# Fitting a nanobody to a ribonuclease P protein

A surface that mixes exposed hydrocarbon with positive charge poses two problems at once. Its nonpolar groups need a close-fitting cover, while its charged groups need water or a polar partner. The target here, the ribonuclease P protein component from the Parcubacteria group, offered such a surface.

Target sequence: MLKKTERLNRAAFSTYFASGKRTHGTYLTIITAPAETLLSSVVVGKKVSKKAPTRNSIKRRIYAQLETLAKKVGYTGVVIIIAKPDTAKLSRKDFQKAIEGELGRVIN

Starting nanobody: QVQLVETGGGLVQPGGSLRLSCTASGFTGEIEAMTWYRQAPGKQRELVAVIIIIIDETNYTDSVRGRFTISRDNTKNMVYLQMNSLKPEDTAVYYCNVGGGDSWGQGTQVTVSS

All structures and binding outcomes below were computed, and none was measured in the laboratory. Residues are numbered sequentially along each chain, without an antibody numbering scheme.

The site centred on a target helix carrying Arg10, Phe13, Ser14, Phe17 and Ala18, with Arg22, Val43 and Ile82 on nearby strands. In the starting model, the binder's Ala33, Thr35, Val50 and Ile52 packed along that helix, and its CDR1, CDR2 and CDR3 loops all made polar contacts. Each mutant was built from, and compared with, the best design so far, called the baseline. Mutated residues always belong to the binder.

## CDR2 and CDR3 along the helix

According to the prediction, Asn59 to Arg made the binder much worse at holding the target. This CDR2 asparagine had packed against the target's Ser14 and hydrogen-bonded to it. Arginine lost both interactions and lay against the target's Phe13 instead, while the pose shifted and the binder's Ile54 left the target's Val43. A short amide probably suited the nearby hydroxyl better than a long, charged side chain did.

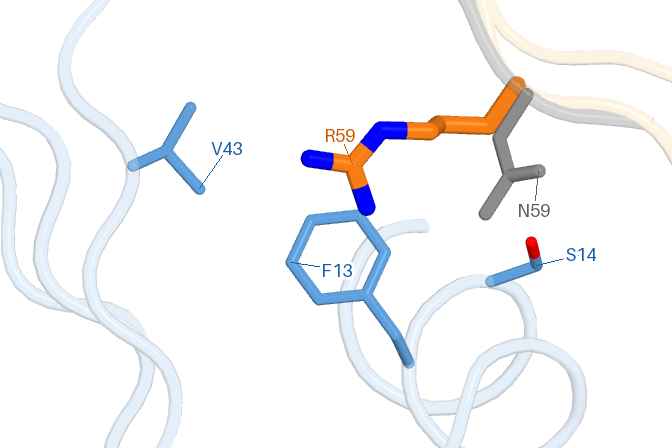
Asn59 to Arg near the target's Phe13, Ser14 and Val43, with the old binder laid onto the new pose, the old side chain gray, the new one orange and target residues blue. In every panel, a dashed line is a polar contact in that particular model; only those that persist from model to model count as bonds in the text.

Carrying Gly100 to Arg in CDR3, the binder was predicted to bind far more weakly than the baseline. The glycine had formed a backbone-to-backbone hydrogen bond with the target's Ala18, whereas arginine found no lasting contact. A new hydrogen bond from the binder's Glu32 to the target's Thr29 did not compensate. Glycine allows close approaches and unusual backbone angles, and the lost bond may have needed either.

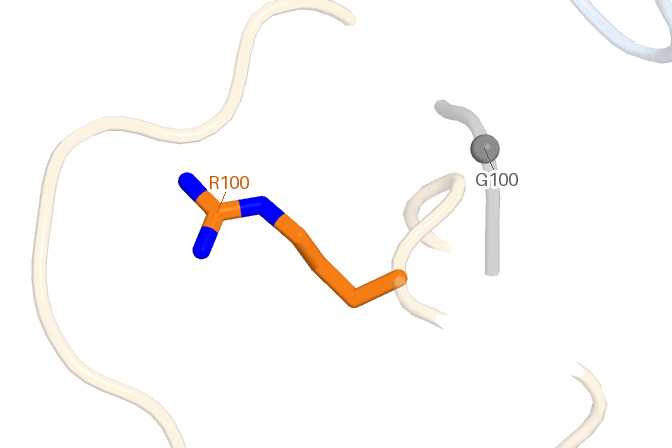
Gly100 to Arg, with the old binder laid onto the new pose and no target residue near enough to draw.

Together, Ile54 to Leu, Thr58 to Tyr and Gly100 to Leu were likely to be highly detrimental to binding. In CDR2, Ile54 had packed against the target's Phe17, Val43 and Ile82, and Thr58 had made a backbone hydrogen bond to its Arg10. Gly100 had held Ala18. The mutant could not be placed reliably on the target, and this comparison could not divide the blame among the three mutations.

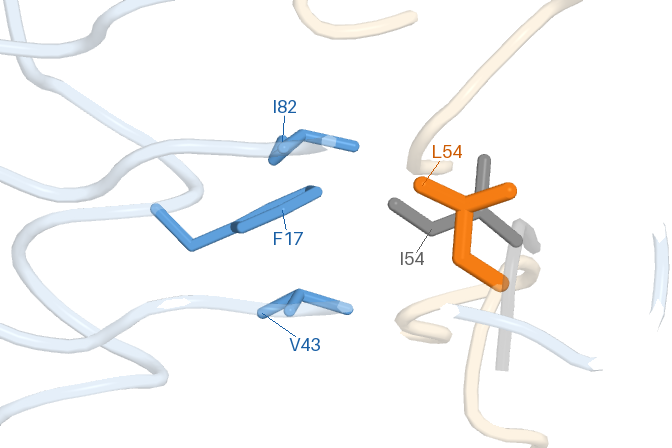
Ile54 to Leu beside the target's Phe17, Val43 and Ile82.

The binder bearing Gly100 to Val alone fell far short of the baseline in the prediction. No dependable arrangement of the complex emerged. Valine branches right beside the backbone, which could have obstructed the approach to the target's Ala18. Since it is small and neutral, arginine's length and charge were evidently not the only difficulty at this position.

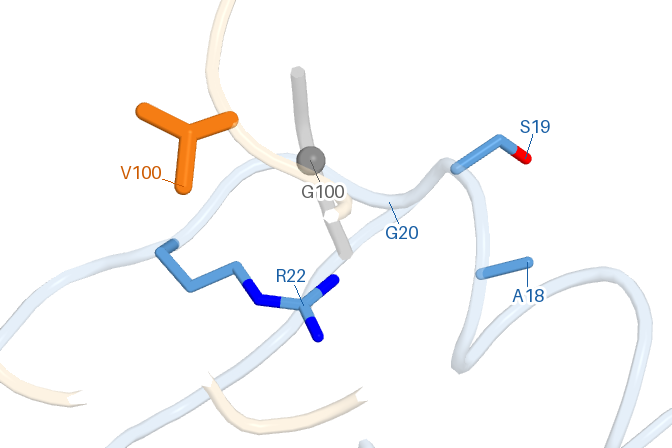
Gly100 to Val, laid onto the earlier pose, near the target's Ala18, Ser19, Gly20 and Arg22.

Combining Ile52 to Val, Gly99 to Ile and Gly100 to Ala left the binder much less able to hold the target, according to the model. Ile52 in CDR2 had packed against the target's Phe13 and Phe17, while Gly99 in CDR3 had only grazed its Phe17, Ala18 and Arg22. The mutant's position was uncertain. Less hydrocarbon over the rings or more bulk in CDR3, near the bond to Ala18, could each have contributed.

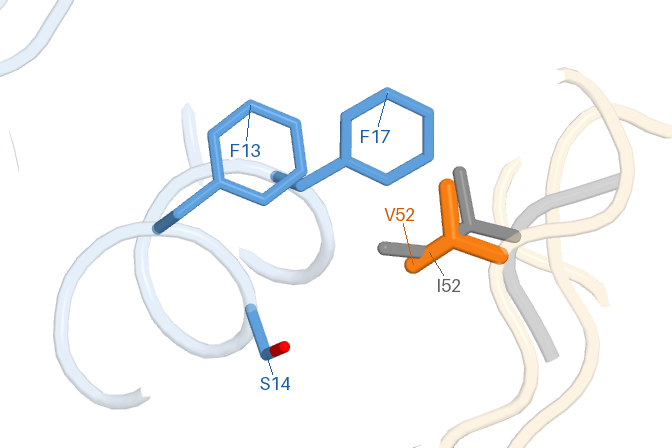
Ile52 to Val beside the target's Phe13, Ser14 and Phe17.

## Around Phe17 and Ala18

With Glu32 to Tyr in CDR1, the binder was expected to bind far less well than the baseline. Glutamate had done two jobs, packing against the target's Phe17 and Ile82 and forming a salt bridge with its Arg22. The tyrosine mutant gave no trustworthy pose. Its ring could offer packing but no negative charge, and may also have been too large for the space.

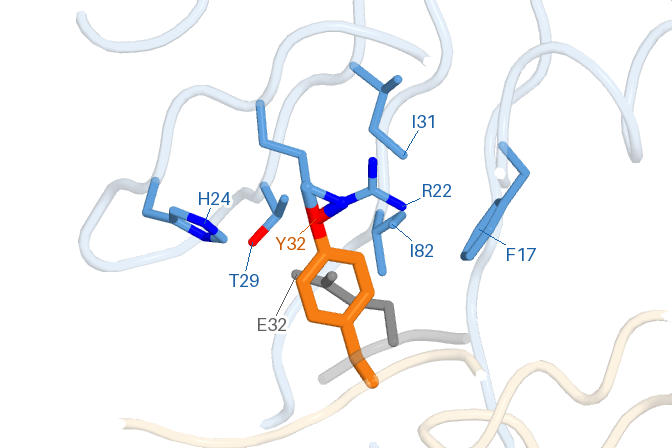
Glu32 to Tyr among the target's Phe17, Arg22, His24, Thr29, Ile31 and Ile82.

Ile52 to Leu was likely to be detrimental to binding relative to the baseline. Leucine still packed against the target's Phe13 and Phe17, but the binder's Ile54 lost its contact with the target's Val43. These two side chains have the same atoms and differ in where they branch. The result suggested that shape at position 52 mattered for seating the rest of CDR2.

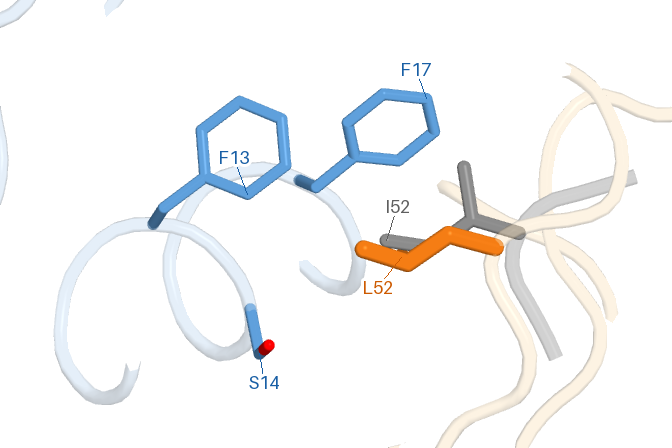
Ile52 to Leu beside the target's Phe13, Ser14 and Phe17.

The binder bearing only Gly100 to Leu underperformed the baseline by a wide predicted margin. Where glycine had bonded to the backbone of the target's Ala18, leucine left the model without a settled complex. This mutation could therefore have accounted for the earlier triple mutant's result by itself, leaving the effects of Leu54 and Tyr58 unknown.

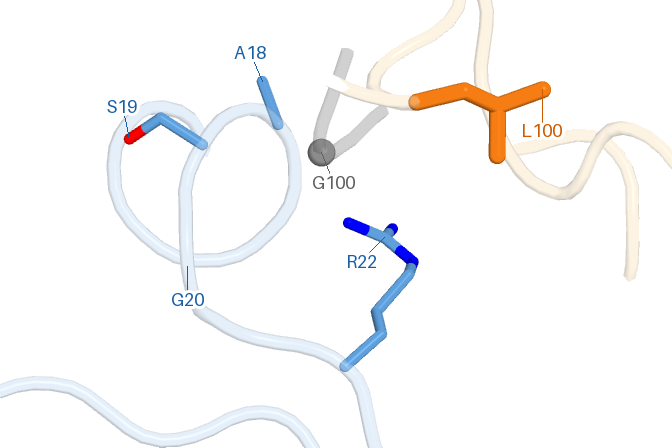
Gly100 to Leu near the target's Ala18, Ser19, Gly20 and Arg22.

## The Arg10 end of the helix

The prediction was that Glu57 to Phe made the binder better at holding the target. This CDR2 glutamate had made no consistent contact, whereas phenylalanine packed against the target's Arg10 and Phe13. The binder's Ile55 also gained a contact with the target's Val43. An aromatic ring can lie against both another ring and an arginine side chain, which plausibly explained the gain. This mutant became the baseline, and Phe57 was carried forward.

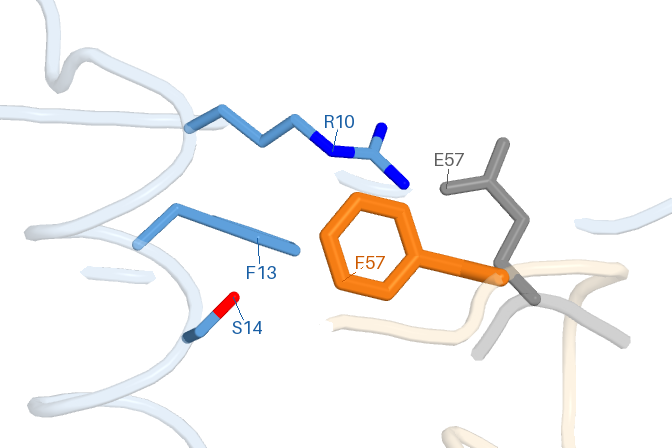
Glu57 to Phe beside the target's Arg10, Phe13 and Ser14.

Carrying Ile52 to Val, Thr58 to Pro and Asn59 to Lys, the binder was computed to bind much more weakly than the new baseline. These CDR2 positions had covered the target's two phenylalanines, made the backbone hydrogen bond to its Arg10, and bonded to its Ser14. Asn59 had by now also been packing against Arg10. The mutant had no reliable placement. Proline constrains a backbone and lysine would bring positive charge near Arg10, but neither these nor the valine were tested separately.

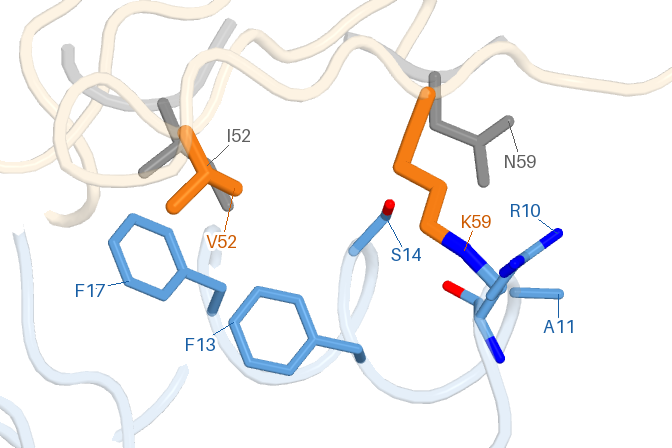
Asn59 to Lys and Ile52 to Val near the target's Arg10, Ala11, Phe13, Ser14 and Phe17.

## The helix and its neighbouring strands

Gly100 to Pro was likely to be severely detrimental to binding. The model again could not settle on a complex. Proline has no backbone amide hydrogen and little conformational freedom, either of which could have disrupted the bond to the target's Ala18. Together with the arginine, valine and leucine results, this pointed to a need for glycine itself.

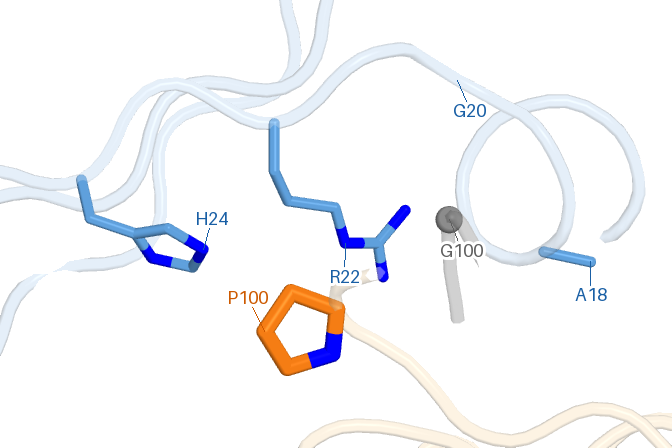
Gly100 to Pro, laid onto the earlier pose, near the target's Ala18, Gly20, Arg22 and His24.

The binder bearing Gly29 to Tyr, Ala33 to Ser and Ile54 to Val outperformed the baseline in the prediction. In CDR1, Gly29 had lacked a stable contact, but tyrosine packed against the target's His24, and Ser33 kept alanine's contact with the target's Phe17. In CDR2, Val54 only brushed the target's Phe17, Val43, Gly45, Lys46 and Ile82, where isoleucine had packed against Val43 and Ile82. The new ring contact was a plausible source of the gain, although no mutant isolated it. All three mutations entered the baseline.

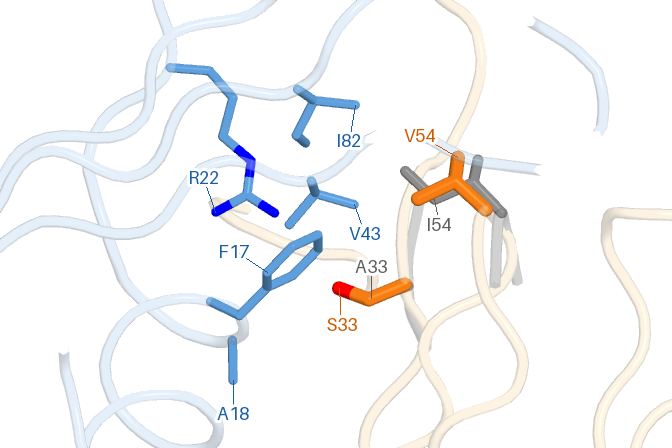
Ile54 to Val and Ala33 to Ser near the target's Phe17, Ala18, Arg22, Val43 and Ile82.

According to the model, Gly99 to Pro made the binder far worse at holding the target. Proline packed against the target's Phe17, which glycine had only skimmed, but the binder's Glu32 lost Phe17, Ile82 and its salt bridge with Arg22. Glu32 paired with the target's Lys47 instead, while the binder's Val54 gained the target's Gly45 and its Asn59 bonded to the backbone of Arg10. These new contacts apparently could not make up for displacing the acid.

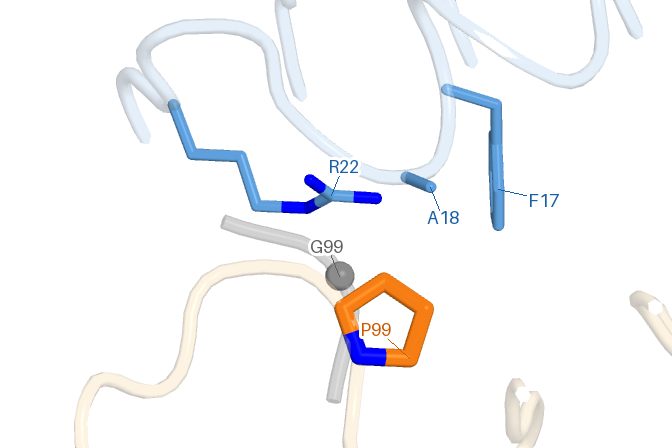
Gly99 to Pro beside the target's Phe17, Ala18 and Arg22.

With Gly99 to Arg, predicted binding was much weaker than the baseline's. No convincing pose was found. Arginine would have put bulk and positive charge beside the target's Phe17, Ala18 and Arg22. Because neutral proline had also fared badly, limited room or a need for backbone flexibility was the more general explanation.

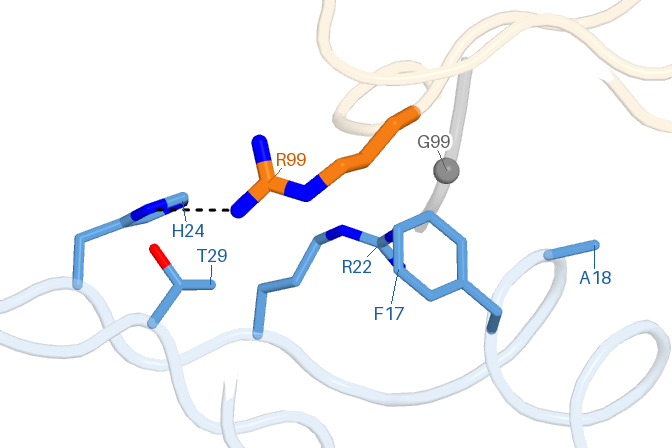
Gly99 to Arg near the target's Phe17, Ala18, Arg22, His24 and Thr29.

Ile52 to Tyr was likely to be strongly detrimental relative to the baseline. Isoleucine had fitted against the target's Phe13 and Phe17, but the tyrosine mutant could not be positioned with confidence. Aromatic neighbours did not guarantee room for another ring. As with leucine, the result suggested a space closely matched to isoleucine's shape.

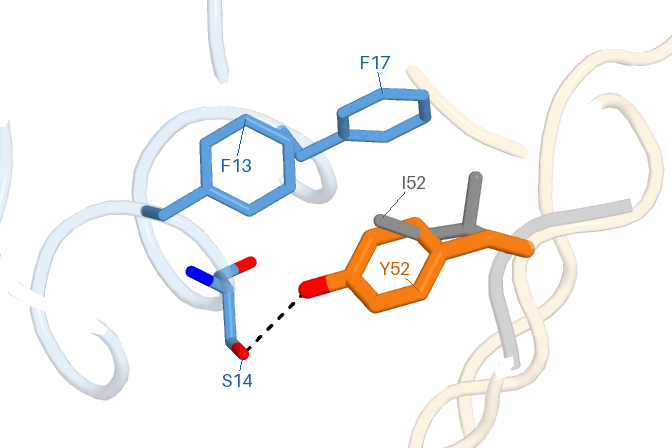
Ile52 to Tyr beside the target's Phe13, Ser14 and Phe17.

The binder bearing Glu32 to Asp was predicted to outperform the baseline. Aspartate kept the packing against the target's Phe17 and Ile82 and the salt bridge with its Arg22, so the contacts did not explain the gain. A shorter acid may have held the same charge in place with less flexibility to lose, whereas tyrosine had removed that charge. The mutation was kept.

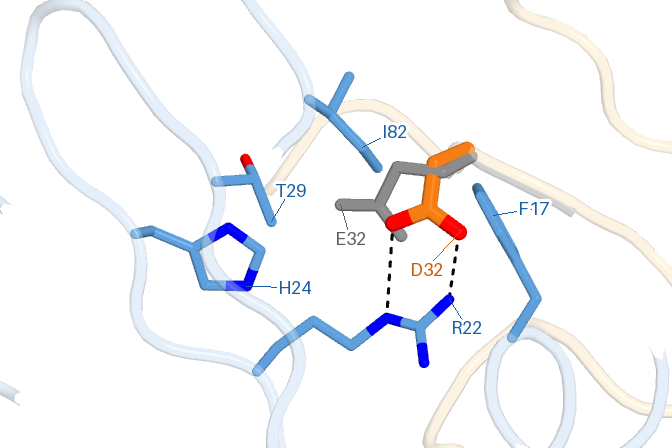
Glu32 to Asp among the target's Phe17, Arg22, His24, Thr29 and Ile82.

## What the target wants from a binder

The best design overall carried Gly29 to Tyr, Glu32 to Asp, Ala33 to Ser, Ile54 to Val and Glu57 to Phe. It was predicted to bind far better than the starting nanobody. In its confidently modelled interface, the binder's Val54 packed against the target's Ile82, and its Glu30 formed a salt bridge with the target's Lys47.

Final nanobody: QVQLVETGGGLVQPGGSLRLSCTASGFTYEIDSMTWYRQAPGKQRELVAVIIIVIDFTNYTDSVRGRFTISRDNTKNMVYLQMNSLKPEDTAVYYCNVGGGDSWGQGTQVTVSS

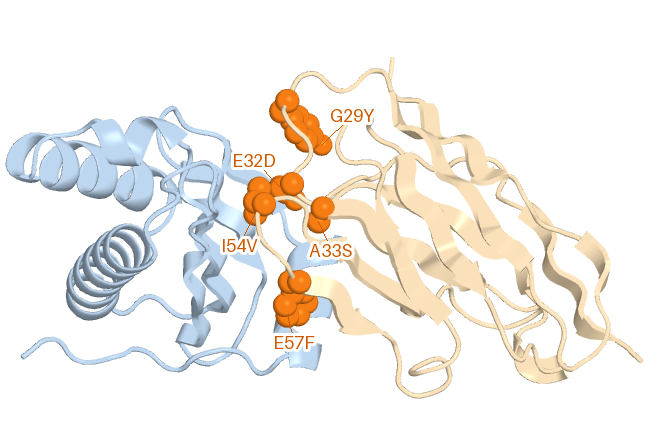
The whole final complex, with the target pale blue, the binder pale orange and side chains that differ from the start as orange spheres.

The predictions favored a closely fitted centre. That meant isoleucine at binder position 52 against the target's Phe13 and Phe17, a short acid at 32 for its Arg22, and asparagine at 59 for its Ser14. They also favored glycine at 99 and 100, preserving the backbone bond to the target's Ala18.

Added bulk was favored at binder positions that had lacked a steady contact. Phe57 covered the target's Arg10 and Phe13, and Tyr29 reached its His24, although the tyrosine shared its evidence with Ser33 and Val54. The changes to avoid, on these predictions, were replacing either of those CDR3 glycines, reshaping Ile52, putting a long cation at 59, and trading the acid at 32 for a ring.